Q: How does an antibody grip a surface where small side chains and backbone groups lie among hydrophobic patches and scattered charges? That is the problem at this site on a glutaredoxin domain-containing protein from an Actinomycetes bacterium.

The target sequence, possibly one domain of the protein: MNVEIFTTPTCPYCAMVKELLDKASISYVEYNVAVDEESRQRMVQVSGQLGVPVTVFEGNIIVGFDKVAIEDAIAKKKAA

The starting antibody Fv: VH: EVQLQQSGPELVKPGASVKISCKASGYTSTNIVMNWVKQSHGKSLEWIGNIPPEYDYTSYNQKFKGKATLTVDKSSTTAYMELRSLTSEDSAVYYCTRSDFRRGDLPYWGQGTTLTVSS VL: DIVMTQSHKFMSTSVGDRVSITCKASQDVYYDLAWYQQKPGQSPKLLIYSASLRYTGVPDRFTGSGSGTDFTFTISSVQAEDLAVYYCQQYYDYPLTFGGGTKLEIK

A model of the two together, with the target as the first chain:
């Protein structure tokens, strides 16, 4: 299952989440919610709020840059 | 409520450096980004750059690379901007402004720091 | 860099008038546009974000519209305290850029 990340171009914390995923060799699909209204609406549906980043690990939704939560989700994905 | 308090006005000579501080107070969420903006007399607002708490992710307007250095002291919730090799063109009001990490607009502004560079 | 252009540097109006200030982006910025009010001697104050959403506490007479490259900021009934410079700002791409400002003056 792909990890999904919702971002905008002017989002330093989005870049930081992507760096964590890249360093762990985790594949992800990036949605630019500044240009893609369907992705923005889906982000609001799953997270309940308008901000980025939002990272989705098979239903585990992490809002913002939460390094501990993201690293925990990465570890669980790798163990599966 | 978020308040941003900047250091006081500076009068400096050309060639010097200056370090302007911006202290955040009030309840703050995680994932803040501090931005810095220059306002010259008779000119618009210019974005200098921004910094999250970790230095590795600073972004600079290319126009200000080599002029400005942004840092943060997480223990005191204070952001800093150092301006080097000052000239009269650096005379301006400088603002710190904080974006909501979930949006890119700038809802919180410091009071501004007036920098005057003169011989 | 995305250039933000406010074609009118000054606008003259009277209390109670409707006034509109325009802003044009050199590239598509979608809805990532904000409007700020700056009164003399004060810091800028966020009024509108996402092109049309009023920030908390902003009076209903202030509205924003547009998307993409063409944006409008409107004051439906100007009050004396609305004398200020108004700036648009895009936050779609780095560097963040501001318009040149439009100073609203009362006749």
């Amino acid at each position: 299952m792909n990890v999904e990340i919702f971002t905008t171009p002017t989002c330093p914390y989005c870049a930081m989440v992507k760096e964590l995923l890249d360093k762990a060799s985790i594949s992800y699909v990036e949605y630019n919610v500044a240009v893609d209204e369907e992705s923005r609406q889906r982000m609001v549906q799953v997270s309940g709020q308008l901000g980025v980043p939002v990272t989705v690990f098979e239903g585990n939704i992490i809002v913002g840059f939460d390094k501990v939560a993201i690293e925990d989700a990465i570890a669980k994905k790798k163990a599966a | 409520e978020v308040q941003l308090q900047q250091s006081g006005p500076e009068l400096v000579k050309p060639g010097a450096s200056v370090k302007i501080s911006c202290k955040a107070s009030g309840y703050t969420s995680t994932n803040i980004v501090m931005n810095w903006v220059k306002q010259s007399h008779g000119k618009s607002l210019e974005w200098i750059g921004n910094i999250p708490p970790e230095y590795d992710y600073t972004s600079y307007n290319q126009k200000f690379k080599g002029k400005a250095t942004l840092t943060v002291d997480k223990s005191s919730t204070t952001a800093y901007m150092e301006l080097r090799s000052l000239t009269s063109e650096d005379s301006a009001v400088y603002y710190c402004t904080r974006s909501d990490f979930r949006r890119g607009d700038l809802p919180y502004w410091g009071q501004g720091t007036t920098l005057t560079v003169s011989s | 860099d995305i250039v933000m252009t406010q074609s009118h540097k000054f606008m003259s109006t009277s209390v109670g008038d409707r006034v509109s200030i325009t802003c044009k982006a050199s590239q598509d910025v979608y809805y990532d546009l904000a409007w700020y009010q700056q009164k003399p001697g004060q810091s800028p104050k966020l009024l509108i974000y996402s092109a049309s959403l009023r920030y908390t506490g902003v009076p209903d007479r202030f509205t924003g519209s547009g998307s993409g490259t063409d944006f409008t900021f409107t004051i439906s009934s100007v009050q004396a305290e609305d004398l200020a410079v108004y700036y648009c700002q895009q936050y779609y791409d780095y560097p963040l850029t501001f318009g040149g400002g439009t100073k609203l003056e009362i006749k």

A: Nonpolar surfaces need a matching shape, and buried polar groups need hydrogen-bond partners. Every structure and binding effect here is computed rather than measured. Numbering is sequential along each chain; antibody residues are marked VH or VL, and all others belong to the target. Each variant is made from, and compared with, the best design so far, called the reference.

Q: What does VH Y57Q + VH G104T + VL Y94F do?

A: Computed binding goes up, making this the reference. VH T104 rests against target T10 and C11, where glycine has no steady contact. VH Q57 gives up the tyrosine's packing on A15, M16 and E19, only grazing the last, while VL F94 still meets T10. Backbone hydrogen bonds appear from VH V33 to Y13, VH F101 to F65 and VH R102 to V52. No single mutation can take the credit.

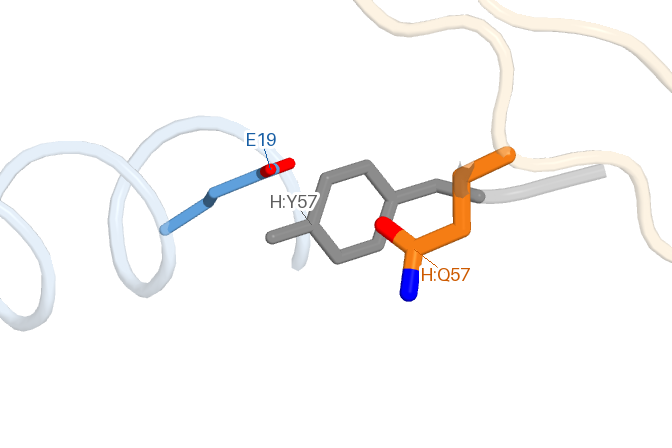
VH Y57Q near target E19, with the old binder overlaid on the new pose, the old side chain gray, the new one orange and the target blue. Here and below, any dashes link polar atoms that lie close in one sampled model; the text counts only contacts that most of the models share.

Q: What about VH Y55L?

A: It is strongly disfavored by the calculation. Tyrosine covers target M16, E19 and L20, whereas leucine reaches only M16, and the backbone bonds of VH V33 and VH F101 disappear.

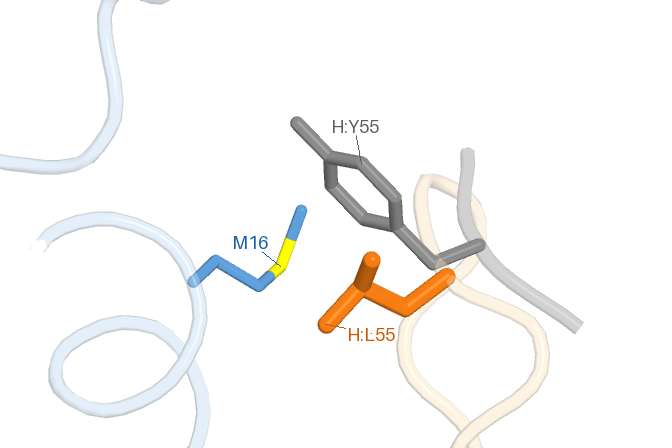
VH Y55L overlaid beside target M16.

Q: And VH E54D + VH R103H + VH T104G?

A: That comes out far behind in the prediction. The shorter VH D54 loses a salt bridge to target K67, VH H103 only grazes T8, and VH G104 abandons T10 and C11. The pose also shifts, making the causes hard to separate.

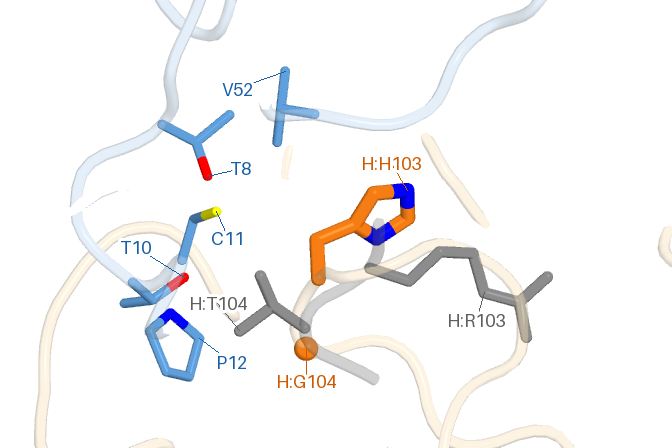
VH R103H + VH T104G with target T10, C11, P12 and V52.

Q: How does VH Y55Q + VL D32E fare?

A: It is favored by the calculation, and both mutations carry forward. The longer VL E32 settles against target A34, which aspartate only brushes. VH Q55 has no steady contact, so lost tyrosine packing seems insufficient to explain the leucine result. Here the backbone bonds survive, which may matter more.

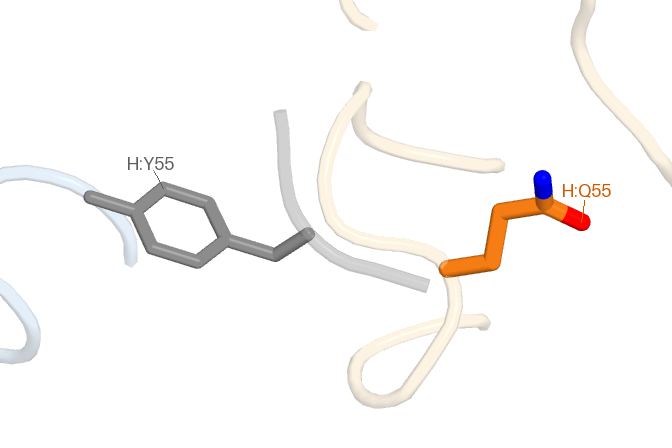
VH Y55Q in overlay, with no target residue close enough to draw.

Q: What happens with VH N31S + VH P53G?

A: Computed binding goes down sharply. VH S31 trades contact with target F65 for a backbone bond to Y13, and VH G53 loses the proline's contact with M16. Glycine may also loosen a loop that proline stiffens.

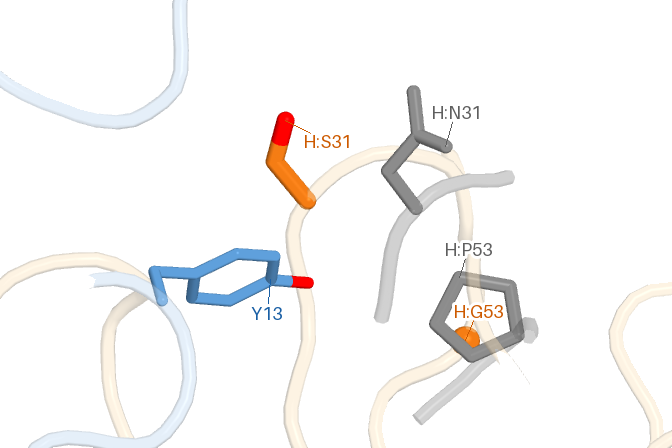
VH N31S + VH P53G overlaid near target Y13.

Q: What does VH T104L do?

A: It falls far behind in the prediction. Threonine fits against target T10, C11 and P12; leucine keeps only T10, and the backbone bonds of VH V33, VH F101 and VH R102 are lost. The larger side chain probably prevents the loop from seating as before.

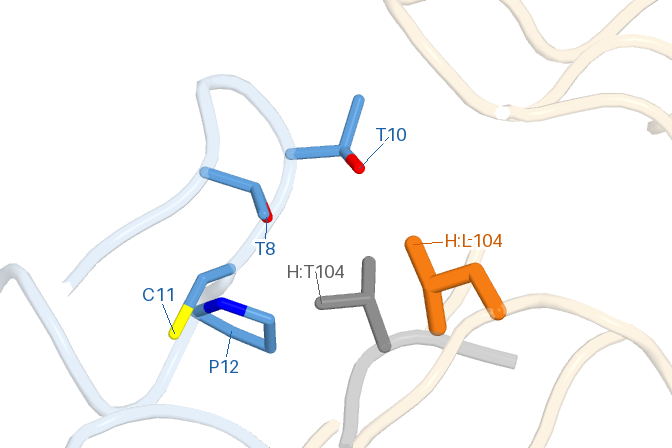
VH T104L with target T10, C11 and P12.

Q: And VH T104I + VL Y92S + VL D93N?

A: The calculation strongly disfavors it. The mutations remove that threonine and the tyrosine covering target P9, A34 and V35, but no reliable pose emerges, so the new contacts are unknown.

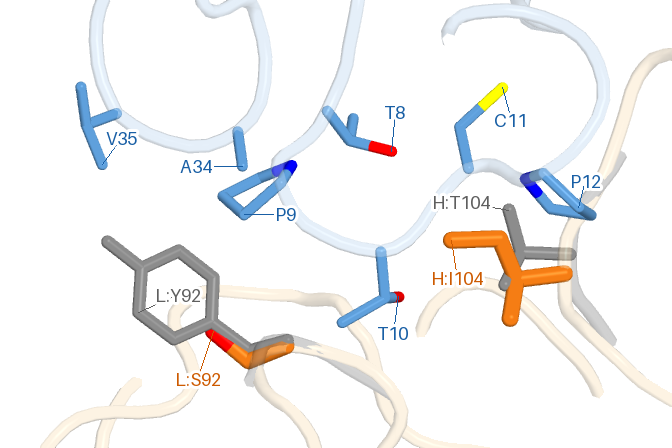
VL Y92S + VH T104I laid onto the reference pose near target P9, T10, C11, A34 and V35.

Q: What about VH P53S?

A: The predicted effect is strongly negative. Serine hydrogen-bonds to target Y13, but the M16 contact goes, as do backbone bonds from VH V33, VH F101 and VH R103. Proline's rigid, nonpolar ring apparently suits this spot better than a hydroxyl.

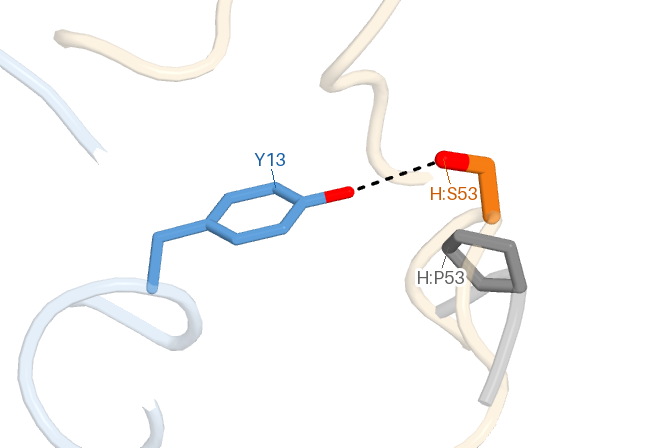
VH P53S overlaid beside target Y13.

Q: How does VH P52T + VL L53F compare?

A: Computed binding drops steeply. Both positions gain packing, VH T52 against target P12 and Y13, and VL F53 against L50. However, VH V33 and VH F101 lose their backbone bonds, which may outweigh those gains.

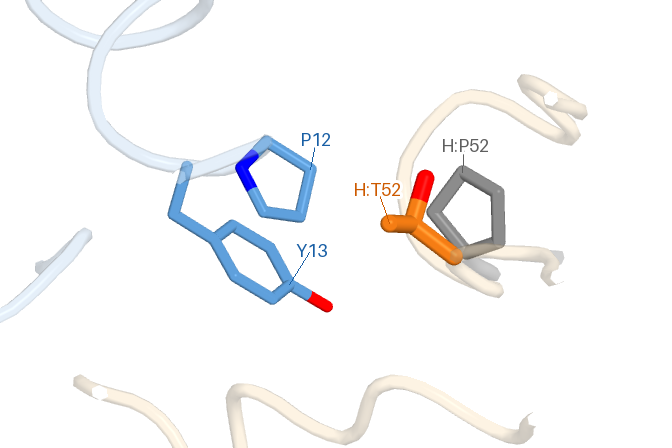
VH P52T overlaid near target P12 and Y13.

Q: What comes of VH Q57Y + VH T104F?

A: It comes out far behind in the prediction. VH Y57 regains target A15, M16 and E19, but VH F104 loses T10, and backbone bonds to F65 and from VH R103 to V52 break. As with leucine, excess bulk at VH 104 is a plausible cause.

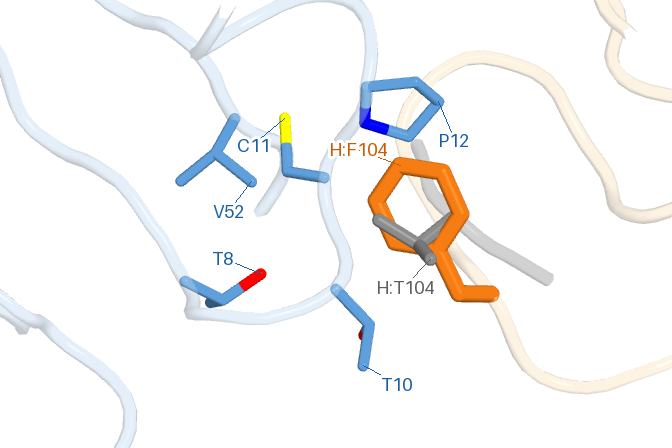
VH T104F with target T10, C11, P12 and V52.

Q: And VH R102K?

A: The predicted effect is positive, and lysine joins the reference. Like arginine, it lies against target V63 and bonds through its backbone to V52. The contacts do not explain the gain.

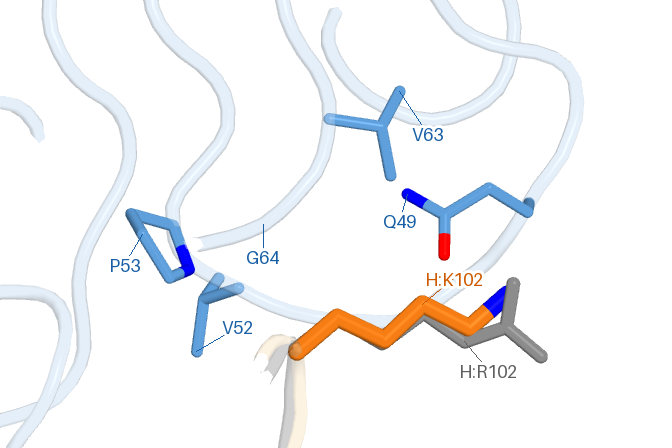
VH R102K with target Q49, V52 and V63.

Q: What does VH P52A + VH K102P + VL F94Y do?

A: Computed binding goes far down. VH A52 gains contact with target Y13 and VL Y94 bonds to T10, but VH P102 loses V52 and V63, and the pose shifts. Proline lacks a backbone NH and restricts the chain, which probably hinders pairing with V52.

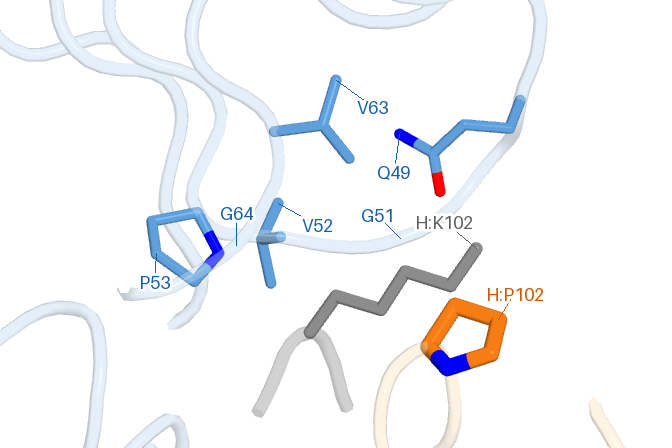
VH K102P with target Q49, G51, V52 and V63.

Q: How about VH V33L + VH K102R + VL F94Y?

A: This is heavily disfavored by the calculation. VH L33 keeps target P12 but loses Y13 and M16, suggesting that the compact valine fits better. VH R102 bonds to Q49 instead of V52, and VL Y94 adds a bond to T10. Their separate effects are unresolved.

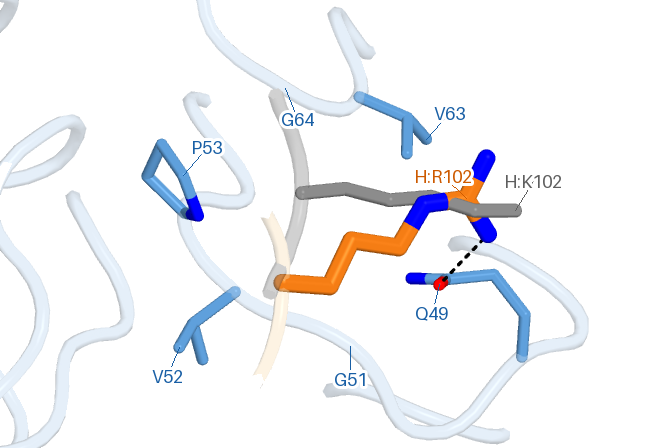
VH K102R with target Q49, G51, V52 and V63.

Q: What happens with VH F101Y?

A: The predicted effect is large and negative. Phenylalanine nestles against target Y13 and F65 and pairs with the F65 backbone; tyrosine only skims them. This aromatic patch may have no room or partner for the added hydroxyl.

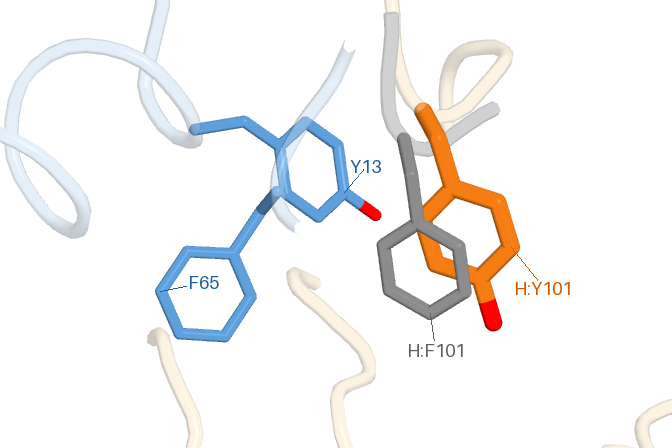
VH F101Y beside target Y13 and F65.

Q: And VH Q57Y + VH R103H + VL F94Y?

A: It comes out behind in the prediction. VH Y57 reaches target A15 and M16 and bonds to E19, while VL Y94 keeps T10. But VH H103 loses the backbone bond to V52 and the pose shifts, apparently costing more than the helix contacts return.

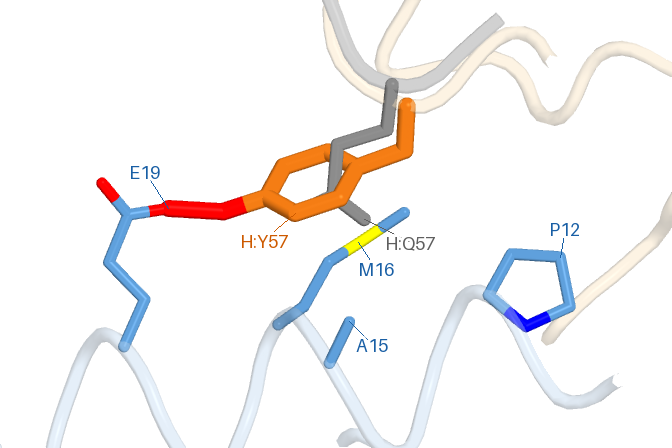
VH Q57Y overlaid near target A15, M16 and E19.

Q: What does VL Y92D do?

A: Computed binding falls sharply. Tyrosine covers target P9, A34 and V35, a nonpolar patch that a short, charged aspartate probably suits poorly. The variant's pose is too uncertain to confirm this.

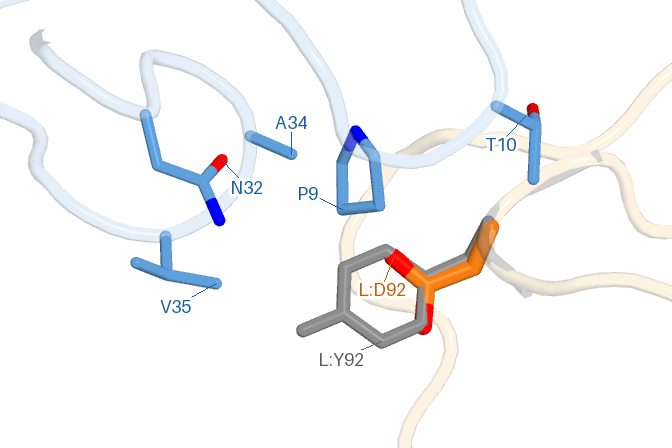
VL Y92D laid onto the reference pose near target P9, A34 and V35.

Q: How does VH F101G + VL F94Y + VL L96I fare?

A: It is strongly disfavored by the calculation. VH G101 has no ring to set against target Y13 and F65, and its backbone bond goes too. VL Y94 keeps T10, but VL I96 loses it, so both chains may contribute.

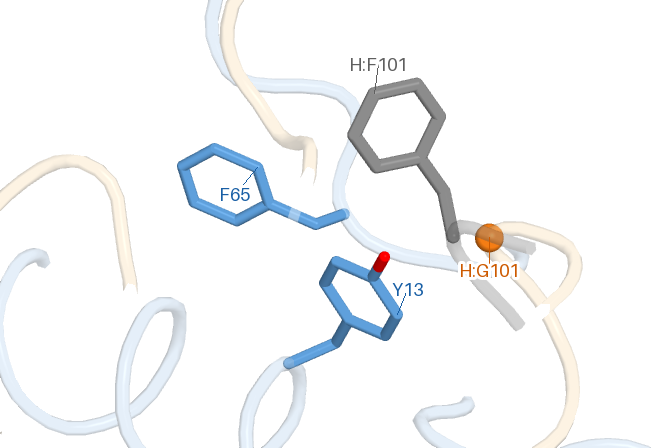
VH F101G beside target Y13 and F65.

Q: And VL Y92I + VL D93P?

A: That lands far behind in the prediction, with no dependable pose. Isoleucine may fail to replace the broad ring over target P9, A34 and V35, or proline may distort the loop where aspartate brushes T10.

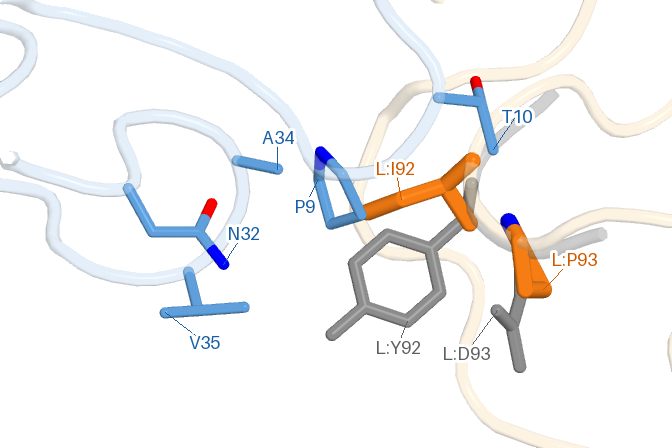
VL Y92I + VL D93P laid onto the reference pose near target P9, T10, A34 and V35.

Q: Which design is best overall?

A: The one carrying VH Y55Q + VH Y57Q + VH R102K + VH G104T + VL D32E + VL Y94F. It comes out far ahead of the start in the prediction, with a confidently modelled interface.

Its sequences: VH: EVQLQQSGPELVKPGASVKISCKASGYTSTNIVMNWVKQSHGKSLEWIGNIPPEQDQTSYNQKFKGKATLTVDKSSTTAYMELRSLTSEDSAVYYCTRSDFKRTDLPYWGQGTTLTVSS VL: DIVMTQSHKFMSTSVGDRVSITCKASQDVYYELAWYQQKPGQSPKLLIYSASLRYTGVPDRFTGSGSGTDFTFTISSVQAEDLAVYYCQQYYDFPLTFGGGTKLEIK

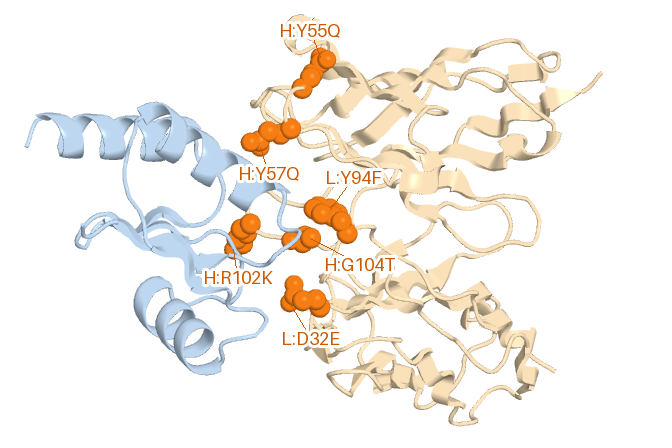
The final complex, with the target pale blue, the binder pale orange and the mutated side chains as orange spheres.

Q: So what does this target want from a binder?

A: The predictions favor a CDR-H3 loop that pairs backbone to backbone with the target: VH F101 with F65, and VH K102 and VH R103 with V52. They prefer phenylalanine at VH 101 against Y13 and F65, lysine over arginine at VH 102, and a compact threonine at VH 104 against T10, C11 and P12. Small nonpolar VH V33 and VH P53 cover the helix bearing Y13 and M16.

On the light chain, aromatic VL Y92 and VL Y30 cover A34 and V35, with VL E32 also reaching A34. Hydrophobic VL F94 and VL L96 meet T10, which bonds to the VL Y91 backbone.

The predictions argue against bulk at VH 104, a hydroxyl at VH 101, leucine at VH 55, and replacing VH P53 or VL Y92. Extra side-chain contacts repeatedly fail to raise computed binding when the backbone bonds to Y13 and F65 are lost.